# A minibinder against a bacterial methyltransferase domain

The binder covered a surface near the target's N-terminus: a helix, the loops flanking it, a neighbouring helix end and part of a sheet. The target was a bacterial methyltransferase type 11 domain-containing protein, and the 76-residue binder met it mainly through two strands and its third helix.

Target sequence: MMKLIEENITQTLDEIYLIETLNLDNKTILELGCGNASMTKQLATNGSNRKIIACEVDELQHKKNLNLNIENIEFKLNSAQDIKLEDECIDMIFMFKSFHHIPYDLMKKALSEIERVLKPNGLVYISEPLFMGEQNELIAMFHDEQQVRIDAFEHIKEAVESEQFKLFREIFFQTEIVYENFEDFKNKQMNQTYNDHTITKQLEEEIENKFNSFNDGEQTSFMKPFRVDILQKI

Starting binder: MTLEQVAEIMVEVMEEQNGGKQIEIEILNENGEEETISLEELVKQNPKKAAILILGLLPSFDKEEFLERFKEKVEE

In silico complex, binder last:
């Protein structure tokens, strides 16, 4: 039975471990919602003879990505709900923190498109942050994604329960994130990620006070929890 | 120094952290099936992949011990 959260996450690792236990060499791999291509570069370079198609919907980010010029990566301006690829051409699909950004009314269509482009027995790896933990409490003060993460999970769960996909694996893990100080937190989390948010001076002070409440005397560190669902095309 | 030699040092450090016992992991093989393999065996088959997997097991990897052994090996 699939569950939204796991209260006792004991597995602390970098997600690259989970990714690299999969059979990815000599494969055609699709990443949906590649962002700045941080994970895309790892997929492309951590093995051999991998072909990566990396999709992003943000035109400005896509233009930046085109400047990366990585031979085995093709960047596309393309949404998950309308994948401009032929049927059954992809061995493996990755979505890192991107499924919950799909508009609610299009999540079902995105899963249908994922199913369409996967080869028989192909896998889709969907990684989502959990709405829990101390870092999430800080982030939620200015960027609350609780409902969209619930919506994403419910759609993935329905795809498994309706037998559109088989649940190959459900994994919960956590990763450590460390900030030198509040200024480091601001630079990494408040100034770069949330273009549409206006953070008042008062709110910033409240965030800083909460950030400092977690300080251990030298650094502030958090365990950031994730769920991974690996679904298999039937 | 070869990538295999670097990965061997990494495995040695990991196995000492594991009480001197081999560390086995599960990977997906070419047939899409789960397969158990030791890190020692993986280093022989694919030292780059072995190194990446070990680095992904942070914080369990003892970077200071690795760096110490790496420096000694380079000085030989």
């Amino acid at each position: 039975m699939m569950k939204l959260i796991e209260e006792n996450i004991t597995q602390t690792l970098d997600e690259i471990y989970l990714i690299e236990t999969l059979n990815l060499d000599n494969k055609t791999i699709l990443e949906l919602g590649c962002g700045n291509a941080s994970m895309t570069k790892q997929l492309a370079t951590n093995g051999s003879n991998r072909k990566i198609i990396a999709c992003e919907v943000d035109e400005l980010q896509h233009k930046k990505n085109l400047n990366l010029n990585i031979e085995n990566i093709e960047f596309k301006l393309n949404s998950a709900q309308d994948i401009k690829l032929e049927d059954e051409c992809i061995d493996m699909i990755f979505m890192f923190k991107s499924f919950h950004h799909i508009p609610y009314d299009l999540m079902k269509k995105a899963l249908s498109e994922i199913e369409r482009v996967l080869k028989p027995n192909g896998l889709v790896y969907i990684s989502e942050p959990l709405f829990m933990g101390e870092q999430n409490e800080l982030i939620a003060m200015f960027h609350d994604e609780q409902q969209v993460r619930i919506d994403a999970f419910e759609h993935i769960k329905e795809a498994v329960e309706s037998e559109q996909f088989k649940l190959f694996r459900e994994i919960f893990f956590q990763t450590e994130i460390v900030y030198e100080n509040f200024e480091d937190f601001k630079n990494k989390q408040m100034n770069q990620t949330y273009n549409d948010h206006t953070i008042t001076k008062q709110l910033e002070e409240e965030i800083e006070n909460k950030f400092n409440s977690f300080n251990d005397g030298e650094q502030t560190s958090f365990m950031k929890p994730f769920r991974v669902d690996i679904l298999q095309k039937i | 120094m070869t990538l295999e030699q670097v990965a061997e040092i990494m495995v040695e450090v990991m196995e000492e952290q594991n009480g001197g016992k081999q560390i086995e992991i599960e990977i997906l093989n070419e047939n899409g099936e789960e397969e158990t393999i030791s890190l020692e065996e993986l280093v022989k088959q694919n030292p780059k992949k072995a190194a990446i997997l070990i680095l992904g097991l942070l914080p369990s990897f003892d970077k200071e011990e690795f760096l110490e052994r790496f420096k000694e090996k380079v000085e030989e």

All structures and binding outcomes were computed, not measured. Each round tested swaps on the running best, initially the starting binder. Below, binder residues are spelled out, and three-letter names denote target residues.

## The strands and adjoining loop

Round 1 changed glutamate 34 to arginine in the binder's second strand, where it had formed a salt bridge with target Arg169. With this swap in place, the target was predicted to be engaged worse than by the running best. The arginine hydrogen-bonded to the Phe168 backbone and lay against Phe168 and Arg169, while glutamate 26 took over the bridge. Setting two positive charges together probably outweighed those gains.

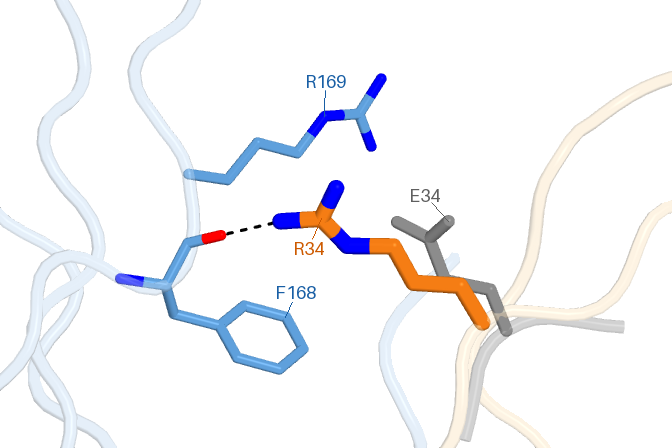
Glutamate 34 to arginine near Phe168 and Arg169, with the old side chain gray, the new one orange and target residues blue. Each close-up shows one of several predicted models, with close polar atoms joined by dashes; some don't hold up in repeat predictions, and the text doesn't count them.

Round 2 changed glutamate 30 to glutamine, in a loop that grazed target Asn23. Predicted binding was on par with that of the running best. The glutamine made the same marginal contact, suggesting that the charge mattered little.

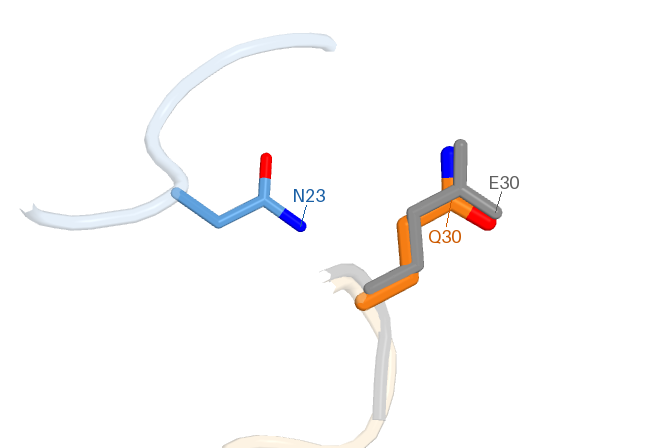
Glutamate 30 to glutamine beside target Asn23.

## The third helix and first strand

Round 3 combined isoleucine 27 to asparagine with leucine 53 to lysine. The strand isoleucine had rested on target Thr21, and the helix leucine on Tyr17 and Glu20. In the model, the pair appeared to leave the binder far worse at binding, with no reliable placement on the target. Both swaps put polar groups into nonpolar packing, so either could have been responsible.

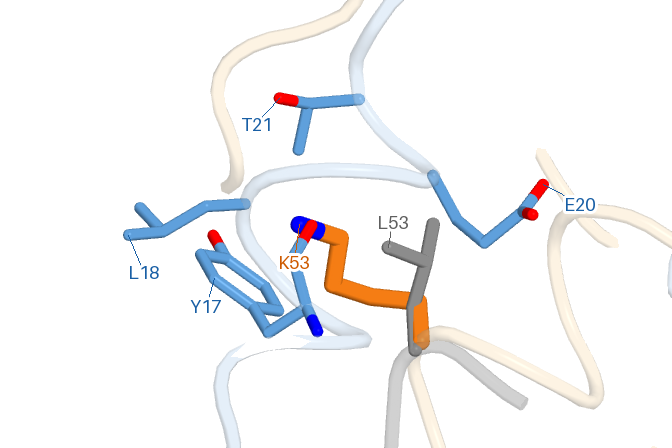
Leucine 53 to lysine, overlaid on the earlier pose, with target Tyr17, Glu20 and Thr21.

Round 4 changed lysine 49 to tyrosine and glycine 56 to serine, both in the third helix. The lysine had hydrogen-bonded to the backbone of target Glu20, and the glycine had made a backbone-to-backbone bond with Asp14. The variant lost much of its predicted affinity and could not be docked with confidence. Tyrosine may have failed to replace the lysine's bond, or serine may have crowded the close backbone approach.

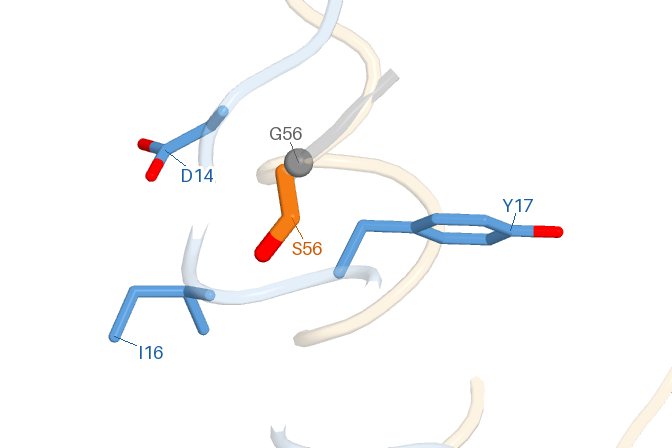
Glycine 56 to serine near target Asp14, Ile16 and Tyr17.

Round 5 changed leucine 28 to histidine in the first strand. The leucine had paired its backbone with target Thr21 and nestled against Leu22 and Phe168. When histidine was put in, predicted affinity fell sharply. It kept those contacts, added a hydrogen bond to the Thr21 backbone and reached Asn23. The likely cost was a flat, polar ring in a site better suited to an aliphatic side chain.

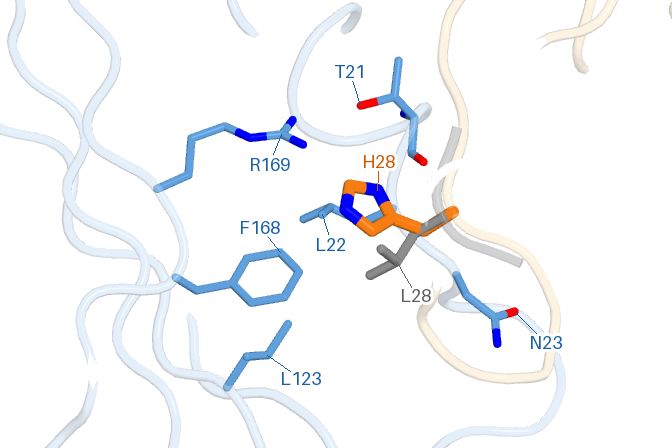
Leucine 28 to histidine among target Thr21, Leu22, Asn23 and Phe168.

Round 6 changed lysine 48 to arginine. This third-helix residue had hydrogen-bonded to the backbone of target Thr45 and leaned on Asn46. With arginine in place, the modelled target was engaged about as well as by the running best. The bond survived and the Asn46 contact lapsed, suggesting that the latter contributed little.

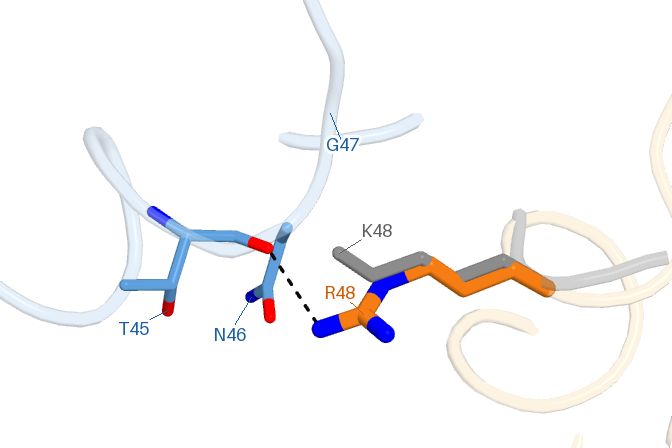
Lysine 48 to arginine beside target Thr45, Asn46 and Gly47.

Round 7 paired lysine 48 to aspartate with leucine 53 to lysine, replacing the residues that met target Thr45 and Asn46, and Tyr17 and Glu20, respectively. Predicted binding was far worse than that of the running best, and no dependable pose emerged. Lysine 53 had now featured in two large losses, making a buried charge there a plausible cause, although it was never tested alone.

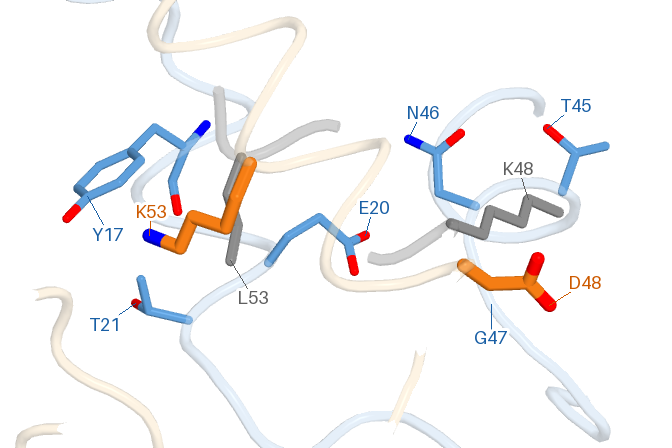
Lysine 48 to aspartate and leucine 53 to lysine, overlaid on the earlier pose, with target Tyr17, Glu20, Thr45 and Asn46.

Round 8 changed isoleucine 52 to valine and leucine 58 to proline in the third helix. The isoleucine had contacted target Ile16, Glu20 and Asn46, while the leucine had skimmed Thr12, Leu13 and Asp14. The pair appeared to leave the modelled binder worse at binding. Valine lost Ile16 and proline lost Asp14. Meanwhile, lysines 48 and 49 gained bonds to the Gly47 and Leu22 backbones, and leucine 53 reached Thr21. These mixed changes did not explain the decline or assign it to either swap.

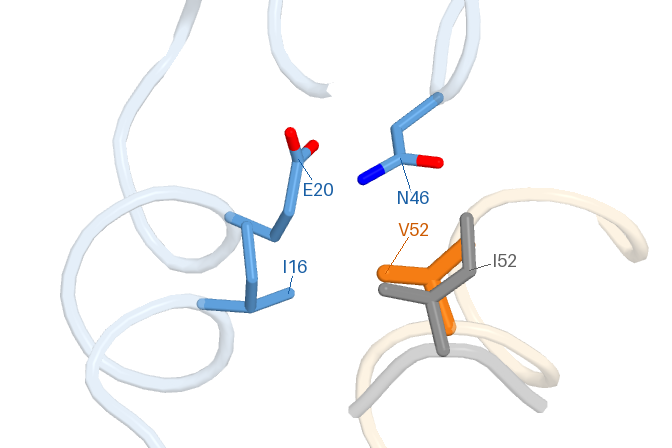
Isoleucine 52 to valine with target Ile16, Glu20 and Asn46.

## The strands and the periphery

Round 9 combined two strand swaps, glutamate 26 to serine and glutamate 34 to tyrosine. The former had barely reached target Thr21, and the latter had bridged to Arg169. The variant lost a large part of its predicted affinity. The binder shifted, with serine against Phe168, tyrosine against Leu123 and Phe168, and isoleucine 52 away from Ile16. Removing both acids that could pair with Arg169 may have released an anchor.

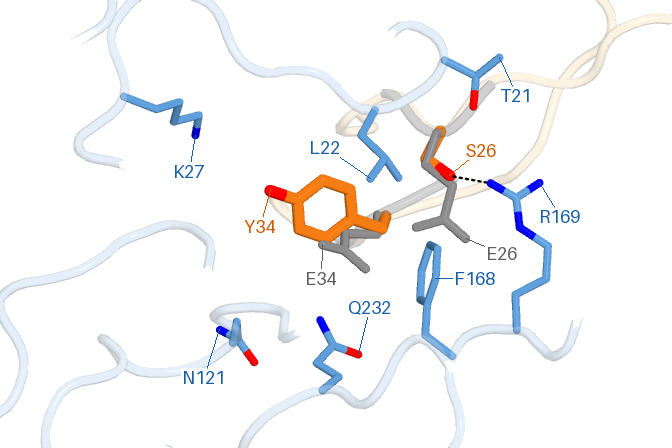
Glutamate 26 to serine and glutamate 34 to tyrosine near target Phe168 and Arg169, with the old binder overlaid on the new pose.

Round 10 changed the binder's asparagine 46 to leucine, in a loop that only brushed target Asp25. With leucine introduced, predicted affinity fell steeply and the binder's placement became uncertain. So faint a contact did not explain the loss. The asparagine may instead have stabilized the turn into the third helix.

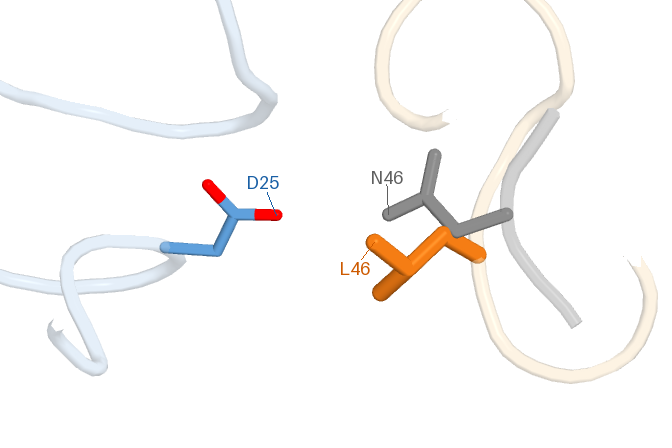
Asparagine 46 to leucine, overlaid on the earlier pose, near target Asp25.

Round 11 changed isoleucine 25 to valine, at a first-strand position in light contact with target Tyr17. The target was predicted to be engaged about as well as by the running best. Valine settled against Tyr17, and either branched, nonpolar residue seemed adequate.

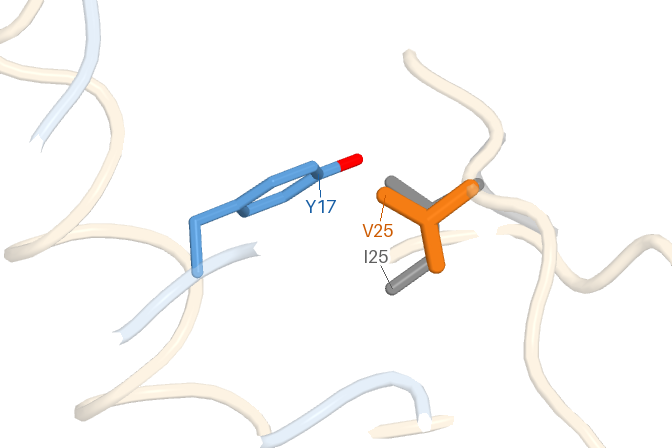
Isoleucine 25 to valine beside target Tyr17.

Round 12 changed glutamate 41 to lysine in the second helix, which made no persistent target contact at this position. Computed binding was on par with that of the running best. The lysine also stayed clear, probably explaining why the charge reversal was tolerated. None of the swaps so far had been kept.

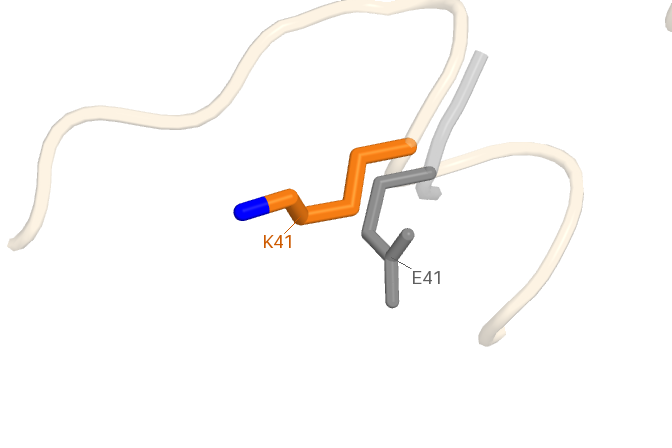
Glutamate 41 to lysine, with no target residue close enough to draw.

## The helices and second strand

Round 13 combined glutamate 34 to aspartate, at the salt bridge with target Arg169, and leucine 58 to tyrosine, at the fringe of Thr12, Leu13 and Asp14. In the model, the pair appeared to leave the binder better at binding, and it became the running best. Aspartate kept the bridge, while tyrosine made no steady target contact. The shorter acid might have held the bridge with less flexibility, but neither swap was tested separately.

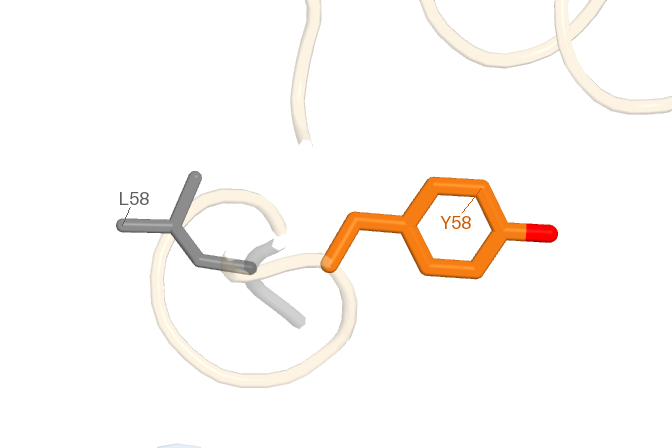
Leucine 58 to tyrosine, with no target residue close enough to draw.

Round 14 changed leucine 57 to valine and proline 59 to tryptophan in the third helix. The leucine had rested on target Tyr17, and the proline on Thr12 and Leu13. The variant lost predicted affinity and was set aside. Both new residues kept the same partners, while lysine 49 came close to the like-charged target Arg50. That repulsion, or a poorer fit of either side chain, could have contributed.

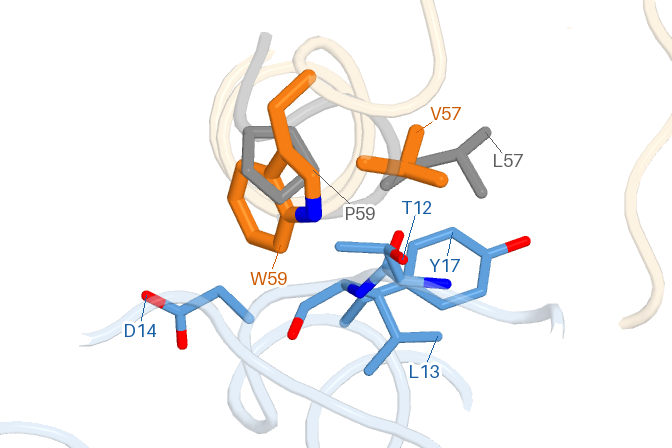
Leucine 57 to valine and proline 59 to tryptophan with target Thr12, Leu13 and Tyr17.

Round 15 changed glutamate 15 to aspartate, a first-helix position without lasting target contact. When aspartate was put in, predicted affinity rose, and the swap was carried forward. The new residue made no lasting contact either, so the interface offered no explanation.

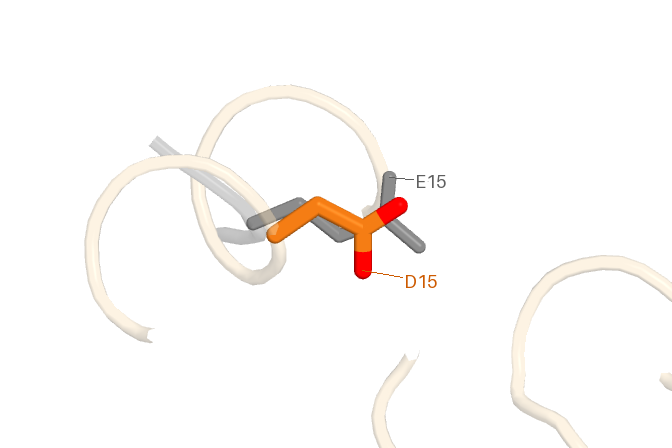
Glutamate 15 to aspartate, with no target residue close enough to draw.

Round 16 changed isoleucine 52 to proline; in the running best, this isoleucine lay against only target Asn46. With proline in place, the target was predicted to be engaged better, and the swap was kept. Proline contacted Glu20 as well as Asn46, leucine 53 reached Thr21, and proline 59 gained packing on Leu13. Lysine 48 left Thr45 and Asn46 to bond with the Gly47 backbone. Proline can be tolerated near the start of a helix, and here it may have reseated the helix favorably.

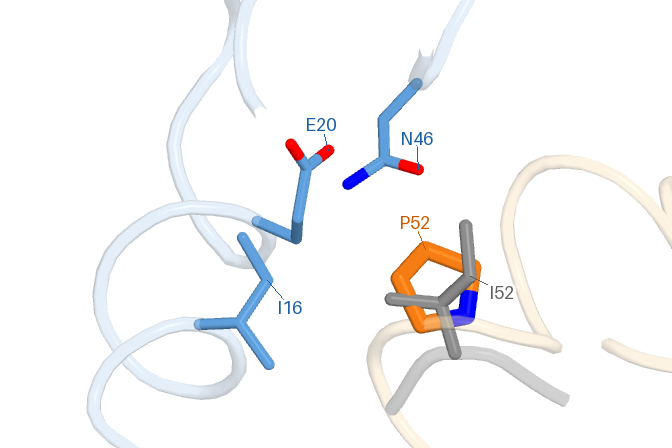
Isoleucine 52 to proline with target Ile16, Glu20 and Asn46.

Round 17 changed lysine 48 to glutamine, replacing the residue that now touched target Gly47 and bonded to its backbone. Predicted binding was on par with that of the running best, and the swap was not kept. Glutamine made no steady contact, and lysine 49 lost its bond to Glu20, suggesting that neither lysine's bond was essential in this design.

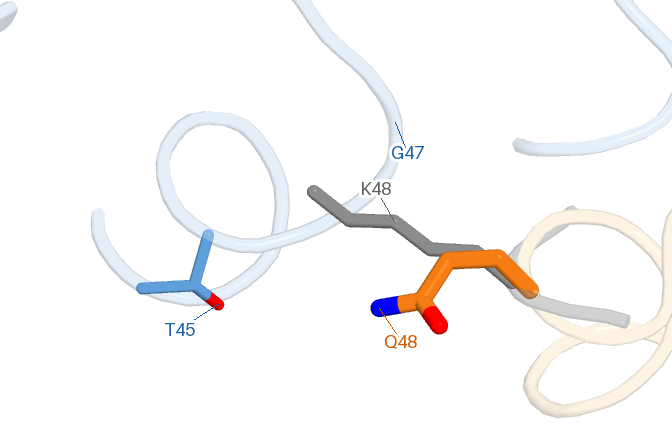
Lysine 48 to glutamine near target Thr45 and Gly47.

## What the target favors

The best design came from round 16 and carried aspartate 15, aspartate 34, proline 52 and tyrosine 58. It was predicted to bind far better than the starting binder, with a confidently modelled interface.

Final binder: MTLEQVAEIMVEVMDEQNGGKQIEIEILNENGEDETISLEELVKQNPKKAAPLILGLYPSFDKEEFLERFKEKVEE

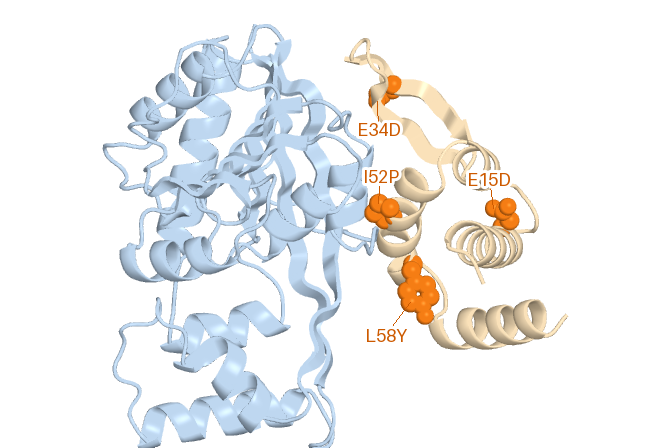
The final complex, with the target pale blue, the binder pale orange and side chains that differ from the start as orange spheres.

The predictions favored nonpolar cover for the target helix: isoleucine or valine 25 and leucines 53 and 57 on Tyr17, isoleucine 27 on Thr21, and proline 52 against Glu20 and Asn46. Leucine 28, lying on Leu22 and Phe168, was the best-supported hydrophobic requirement. Backbone bonds ran from leucine 28 to Thr21, glycine 56 to Asp14 and serine 60 to Thr12, with proline 59 on Thr12 and Leu13.

At the edge, the predictions favored an acid at binder position 34 facing Arg169. Lysine 63 also bridged to Glu176, though it was never varied. Binder positions 30, 41 and 48 tolerated the polar replacements tested singly.

The single swaps to avoid were histidine at 28, arginine at 34 and leucine at 46. Paired swaps also argued, less directly, against polar residues at 27 or 53 and against disturbing lysine 49, glycine 56, leucine 57 or proline 59.